Reading a minibinder interface on a DUF3168 protein

The target is a bacterial DUF3168 domain-containing protein, or possibly one domain of it. Its sequence is: MTQLSVAQNLYTMLTGSTALMAKIKGVYDVVPENTAGPYIAIGQLQSLRGRLLSDNERAWYADIHIWSSYQGRKEVLEIADLISPVIPPGWFAEELTVIQDPSGWYHGVLTLKGYDR

The site is a face of strands and adjoining loops that mixes charged, polar and hydrophobic side chains. The binder is a helical protein of 92 residues, beginning as: SLFRIYRRVMALASPAGSIDSHIHILTQGFEDIEAELNRLGPKGRAHLSEARSAYERALSDLKALKKYDPAEVDRIMNGFLDVIERITIRLN

Modelled complex:
């Protein structure tokens, strides 16, 4: 498992969902300036020793960013719900965090956790 | 847990964000870390001064930026996160 292969798999699984792609402007590694929302950005991958701070388990963390200008949490939550069924095999949704950015947009981060096989 | 707060701050920090976005994320992250350190009792509270100093340095550095510079923002945020990581390790 490599950073590149994980990123390619996430991109392929997300963009292969017709339902998801109908709801967003695109999926980006590098978000172009002034990109209209809603969109998904794939964050950097992290390989951490499992629970780095308590044991020797090896794990990967992948963060899927959802950006939305809809006034409220609804659109981010709807998009996150569309991501859940297309999460690659071997990965699990660990946490969804949604904040209102100072810009007024809503920023969701869906954190996926995976283990090396 | 302190590890979960650390991971959340790291995840929310994004090149797509602005300087203001990072100030918001840093400040909320520190408030959560402060609460967690207090919840952990005397052993956690022993690290409050170090965590606060790291927060105040990162905040001051972010406010000093005249324009968004991804490399500088990344360096500043990682400086804070490195301190929190060290504290988390000591509390394990």
């Amino acid at each position: 498992m490599t950073q590149l292969s994980v990123a390619q798999n996430l991109y392929t699984m997300l963009t292969g969902s017709t339902a998801l792609m109908a709801k967003i402007k695109g999926v980006y590694d590098v978000v172009p300036e002034n990109t209209a929302g809603p969109y998904i950005a794939i964050g950097q991958l992290q390989s951490l020793r499992g629970r780095l701070l308590s044991d020797n388990e090896r794990a990967w963390y992948a963060d899927i960013h959802i950006w939305s200008s809809y006034q409220g949490r609804k659109e981010v939550l709807e998009i996150a719900d569309l991501i859940s069924p297309v999460i690659p095999p071997g990965w699990f949704a660990e946490e969804l965090t949604v904040i209102q950015d100072p810009s007024g947009w809503y920023h969701g981060v869906l954190t996926l956790k995976g283990y090396d096989r | 847990s302190l590890f979960r707060i650390y991971r959340r701050v790291m995840a929310l920090a994004s090149p797509a964000g602005s300087i203001d976005s990072h100030i918001h994320i840093l400040t909320q992250g520190f408030e959560d870390i402060e609460a967690e350190l207090n919840r952990l009792g005397p052993k956690g509270r022993a690290h409050l001064s170090e965590a606060r100093s790291a927060y105040e340095r990162a905040l001051s550095d972010l406010k000093a930026l005249k324009k968004y510079d991804p490399a500088e923002v990344d360096r500043i945020m990682n400086g804070f996160l490195d301190v929190i990581e060290r504290i988390t390790i000591r509390l394990n």

All structures and outcomes here come from computational prediction, and none is measured. Every substitution is in the binder, and each mutant is compared with the baseline, the best design up to that point.

Will R4Y with D20E let the binder engage the target more strongly?

Prediction: No, far less strongly. In the baseline, R4 on helix 1 forms salt bridges with target E94 and E95, and D20 on helix 2 rests against target P102. The mutant cannot be placed reliably. Losing the positive charge is a plausible cause, though both substitutions could contribute.

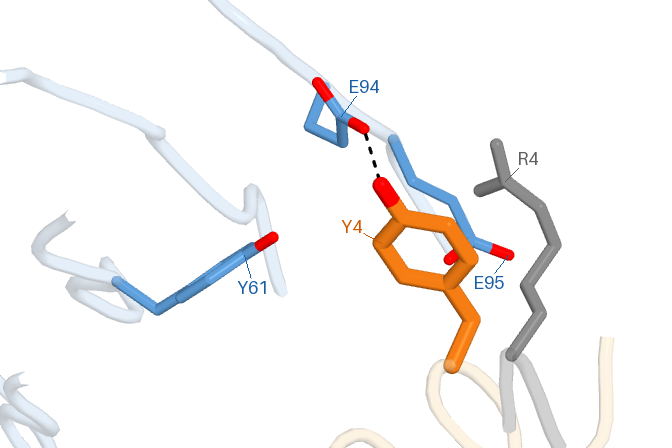
R4Y near target Y61, E94 and E95, with the old side chain gray, the new one orange and target residues blue. Throughout, dashed lines are the polar contacts of just the one model drawn; the text counts only contacts that most of the models share.

Does I33V damage the interface?

Prediction: Yes, binding likely suffers. I33, on helix 2, has no consistent contact with the target, yet trimming one methyl group leaves the binding pose uncertain. The contacts do not explain this.

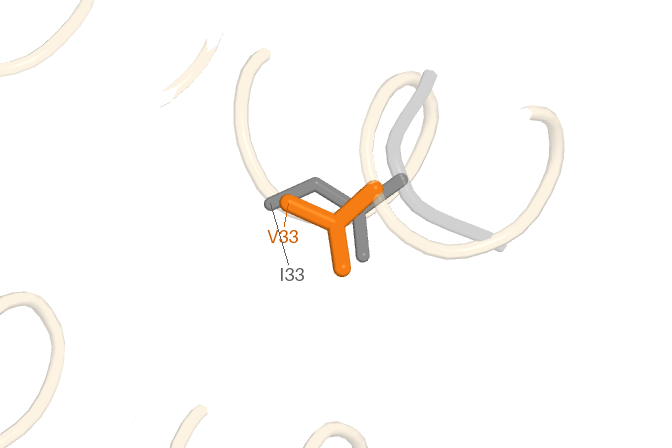
I33V, with no target residue close enough to draw.

What do L12F and S14Y together mean for target engagement?

Prediction: Probably much weaker engagement. On helix 1, L12 nestles against target T97, I99 and V109, while S14 grazes target H65 and H107. No dependable pose emerges with the two aromatic rings, either of which may crowd the strands.

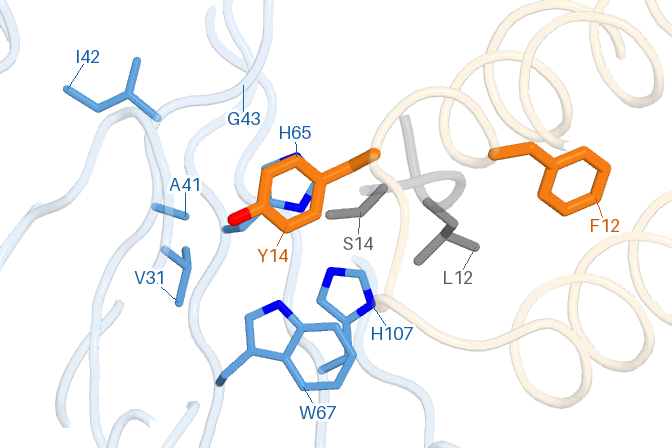
L12F and S14Y laid onto the baseline pose, near target residues including A41, H65, W67 and H107.

Is the mutant with T88I and N92Q predicted to improve on the baseline?

Prediction: No, it is roughly equal. On helix 4, threonine touches target L53 and the greasier isoleucine touches L52 instead. Terminal residue 92 trades a glancing contact with target S54 for equally faint ones with R51 and L52. Neither substitution is kept.

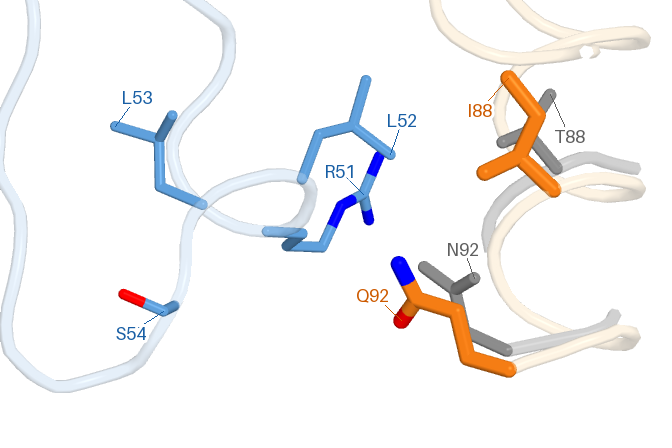
T88I and N92Q beside target R51, L52, L53 and S54.

Does R4F show enhanced affinity over the baseline?

Prediction: No, greatly diminished. Phenylalanine cannot replace the salt bridges to target E94 and E95, and the model finds no convincing pose. This single substitution isolates R4 and suggests that the acidic patch needs a charged partner.

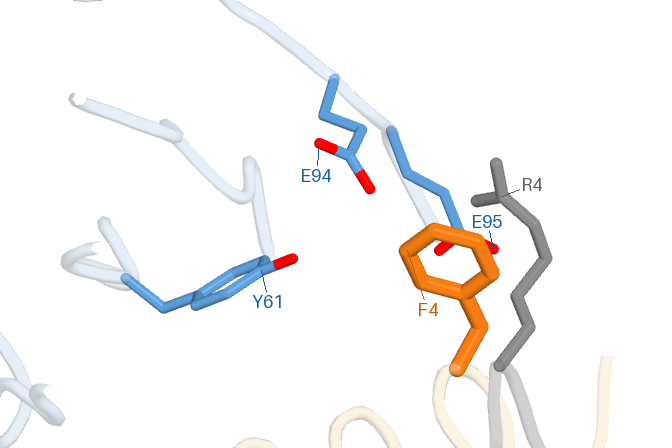
R4F near target Y61, E94 and E95.

Will D32A let the binder engage the target more strongly?

Prediction: Yes, more strongly. Neither side chain at this helix 2 position makes lasting contact with the target. Alanine favors helices more than aspartate does, so the benefit may come through the binder's own fold. D32A joins the baseline.

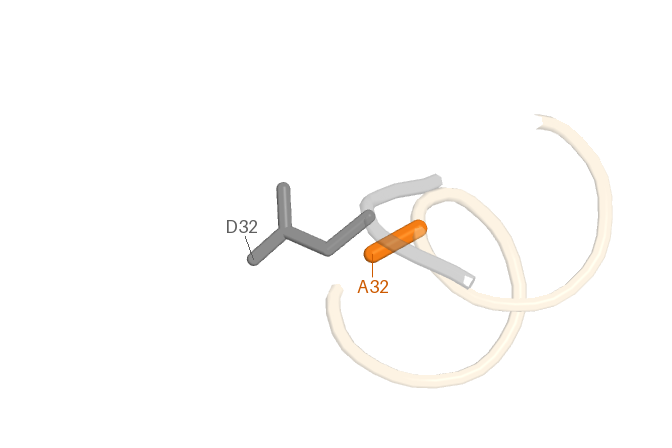
D32A, with no target residue within drawing range.

Do A16R and D20S damage the interface?

Prediction: Yes, binding likely suffers badly. A16, in the loop after helix 1, tucks against target V31 and W67, and D20 meets target P102. The mutant has no trustworthy pose. A long, charged arginine may fit that hydrophobic spot poorly, but its effect is not separated from D20S.

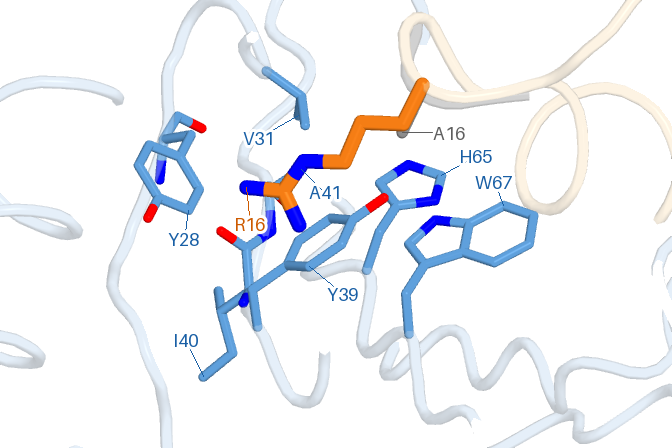
A16R laid onto the baseline pose, near target residues including V31, Y39, A41 and W67.

What is the consequence of F3I with H24M for target engagement?

Prediction: Probably weaker engagement. F3, on helix 1, lies against target L53, whereas isoleucine only brushes L48, L52, L53 and S54. On helix 2, methionine extends the histidine's contact with target P102 to I99, Q100 and D101. Binder P15 gains target H65 and H107, while L12 loses T97. The looser fit at position 3 may outweigh the additions.

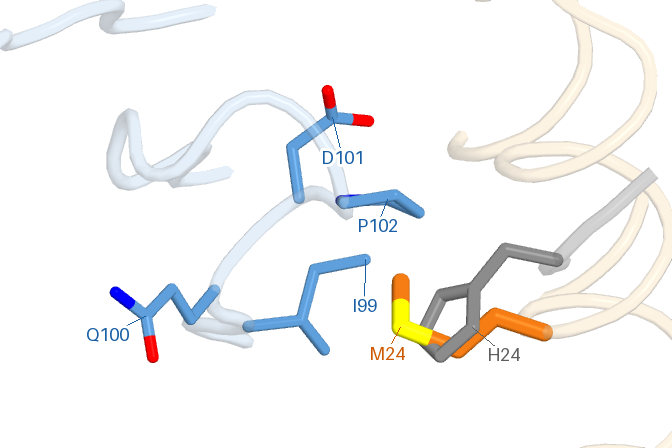
H24M beside target I99, Q100, D101 and P102.

Is the mutant with R7E, R8H and A11G predicted to improve on the baseline?

Prediction: No, it is a large step backward, with no reliable pose. On helix 1, R7 leans on target Y61 and pairs with D63, R8 contacts target T97, and A11 sits lightly on the strands. Glutamate would repel D63, histidine shortens the reach and glycine can loosen a helix, so any of them could matter.

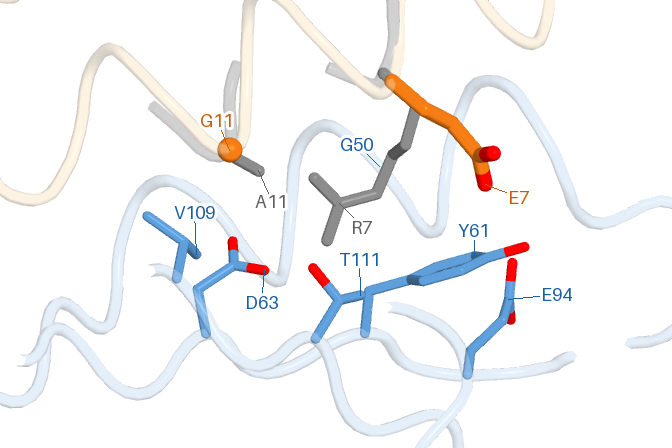
R7E and A11G laid onto the baseline pose, near target residues including Y61, D63, V109 and T111.

Does combining F3Y, A16E and S21Y enhance affinity?

Prediction: No, it is greatly diminished. The baseline has F3 against target L53, A16 against V31 and W67, and S21, on helix 2, hydrogen-bonded to target D101. The mutant's placement is uncertain. Added polarity at two hydrophobic contacts and added bulk at the serine are all possible causes.

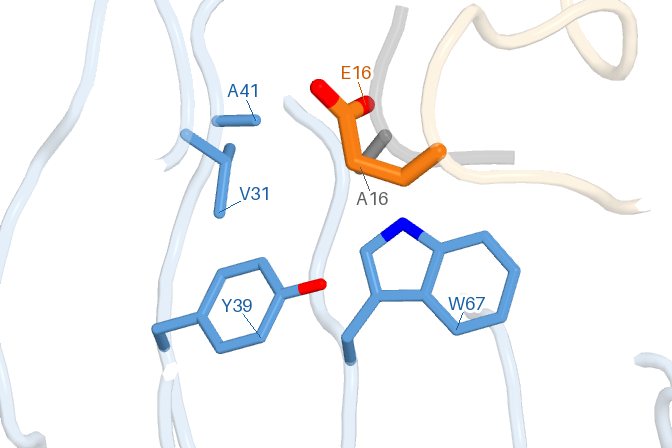
A16E near target V31, Y39, A41 and W67.

Will P15N with I33V let the binder engage the target more strongly?

Prediction: Yes, more strongly. At the end of helix 1, proline has no stable target contact, whereas asparagine lies against target H65 and its amide hydrogen-bonds to W67. Binder L12 exchanges target T97 for H107, and residue 33 stays off the interface. Since I33V alone was unfavorable earlier, P15N is the likelier source, though it is not tested alone. Both enter the baseline.

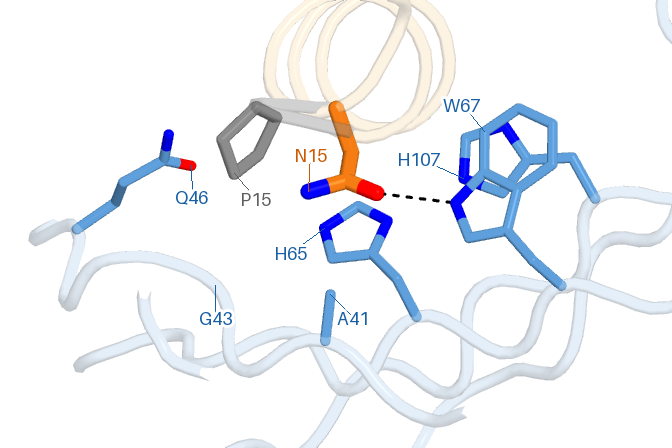
P15N near target residues including A41, H65, W67 and H107.

Do N15F, V33I and N92Q damage the interface?

Prediction: Yes, binding likely suffers. Phenylalanine spreads over target V31, A41, I42, G43 and H65 but gives up the hydrogen bond to W67. Residue 33 remains away from the target, Q92 skims target L53, and binder R4 gains a salt bridge with E94. One well-placed polar bond may be worth more here than broad contact, although the substitutions are not separated.

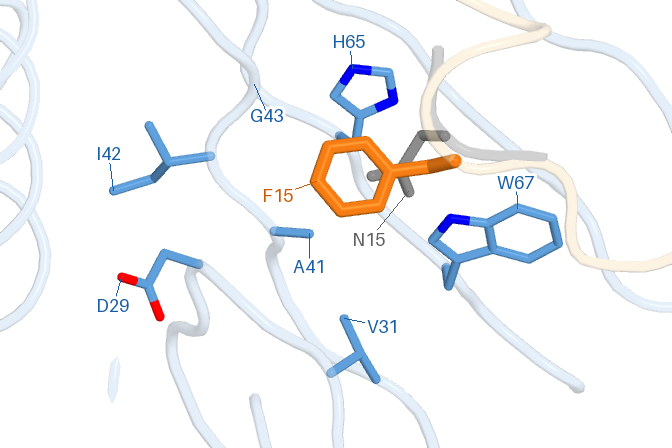
N15F among target residues including V31, A41, H65 and W67.

What do Y6D and R8Y mean for target engagement?

Prediction: Probably much weaker engagement. On helix 1, Y6 has no regular target contact in this baseline, while R8 pairs with target E95 and lies along T97. The mutant settles into no credible pose. Both substitutions make the helix less positive, which may suit the acidic strands poorly.

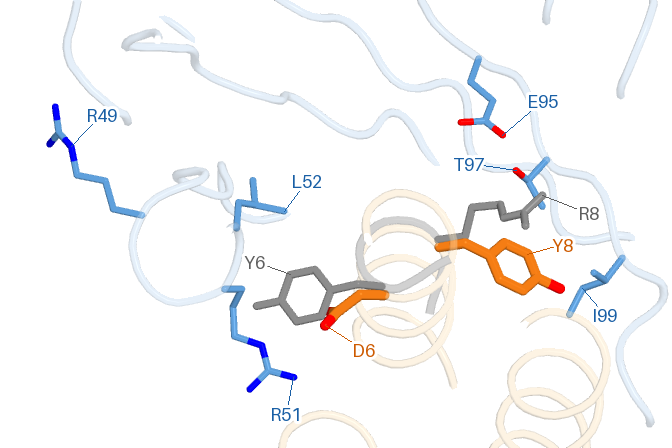
Y6D and R8Y near target residues including R51, L52, E95 and T97.

Is the S49D mutant predicted to improve on the baseline?

Prediction: No, it is roughly equal. This helix 3 position is off the interface before and after, so the new charge has no evident partner. The baseline keeps serine.

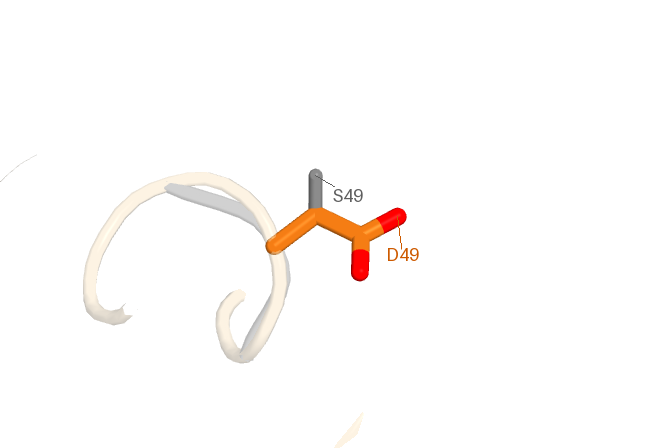
S49D, with no target residue near enough to show.

Does H47F show enhanced affinity over the baseline?

Prediction: No, comparable. Neither ring, again on helix 3, holds a contact with the target, so the added hydrophobicity seems to go unused. Histidine stays.

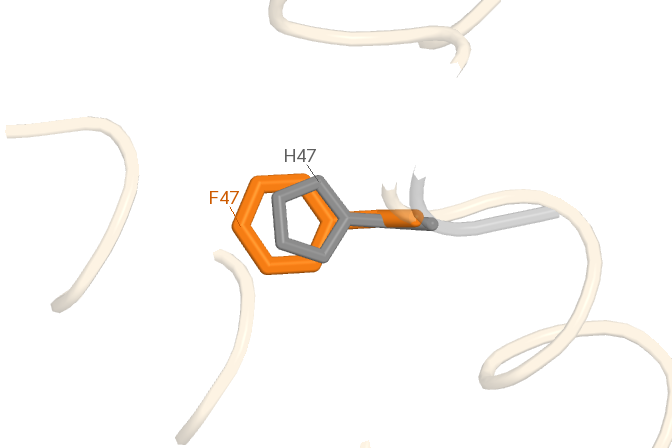
H47F, with no target residue close enough to appear.

Will H24F, D74K and T88I let the binder engage the target more strongly?

Prediction: Yes, more strongly. H24 contacts target P102 and hydrogen-bonds to the backbone of Q100. Phenylalanine loses that bond but covers both I99 and P102, a natural surface for a nonpolar ring. On helix 4, I88 firms up a faint contact with target L52, and residue 74 stays clear of the target. Better hydrophobic packing may explain the gain, but no substitution is isolated. All three are carried forward.

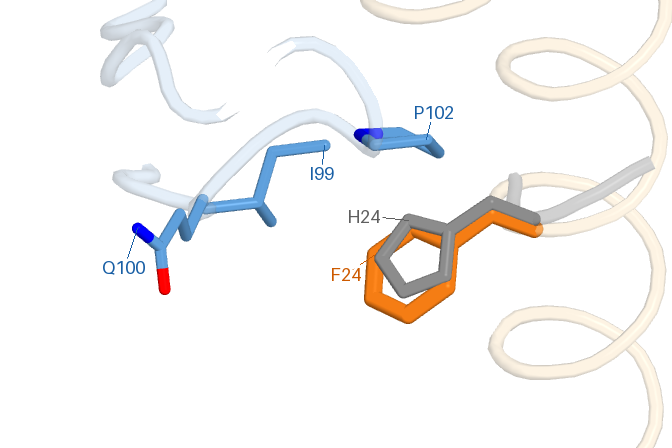
H24F beside target I99, Q100 and P102.

Do S14Y and N92V damage the interface?

Prediction: Yes, binding likely suffers. Tyrosine reaches target G43 and Q44 where serine only grazed H65. Valine drops the light terminal contacts with target R51 and L52, and binder R4 no longer lies against E95. The large ring may nudge helix 1, although N92V could also contribute.

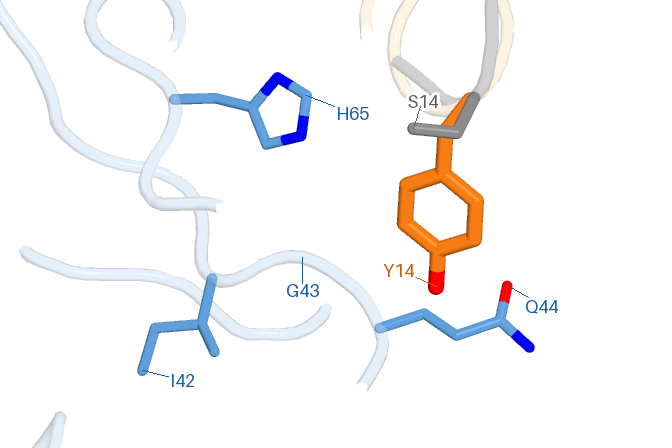
S14Y near target I42, G43, Q44 and H65.

What is the consequence of R4K, L12K and S21R for target engagement?

Prediction: Probably much weaker engagement, with no dependable pose. In the baseline, R4 pairs with target E94, L12 fits against I99, H107 and V109, and S21 hydrogen-bonds to D101. R4K preserves the charge, but L12K puts a charge on a largely hydrophobic patch and S21R greatly enlarges a small residue. Their shares of the loss are unknown.

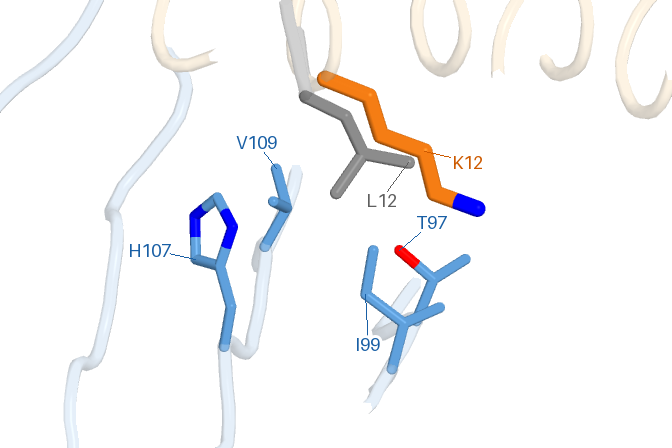
L12K near target T97, I99, H107 and V109.

The best design overall carries P15N, H24F, D32A, I33V, D74K and T88I. It is predicted to bind far better than the starting design, with a confidently modelled interface. Its sequence is: SLFRIYRRVMALASNAGSIDSHIFILTQGFEAVEAELNRLGPKGRAHLSEARSAYERALSDLKALKKYDPAEVKRIMNGFLDVIERIIIRLN

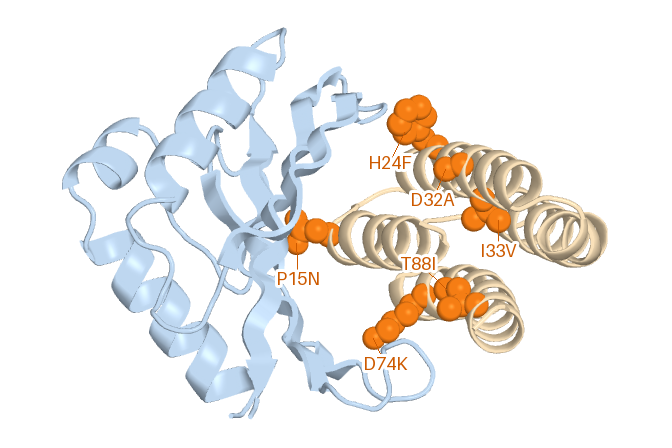
The final complex, with the target pale blue, the binder pale orange and the side chains that differ from the start as orange spheres.

The predictions favor a binder whose first helix presents arginines to the target's acidic strands: R4 to E94, R7 to D63 and R8 to E95. The evidence is clearest for R4, the only one replaced alone. Around them, the models favor nonpolar side chains on nonpolar patches: F3 against target L48, L52, L53 and Y61, L12 against I99, H107 and V109, F24 against I99 and P102, and I88 against L52. Compact polar residues supply hydrogen bonds, from N15 to target W67 and from S21 to D101, while D20 rests on P102. Away from the interface, alanine is preferred to aspartate at binder position 32.

The predictions disfavor an aromatic ring at binder position 4. More tentatively, since these changes come in combinations, they argue against replacing R7 or R8, putting charge at 12 or 16, adding bulk at 12, 14, 15 or 21, and altering F3 or D20.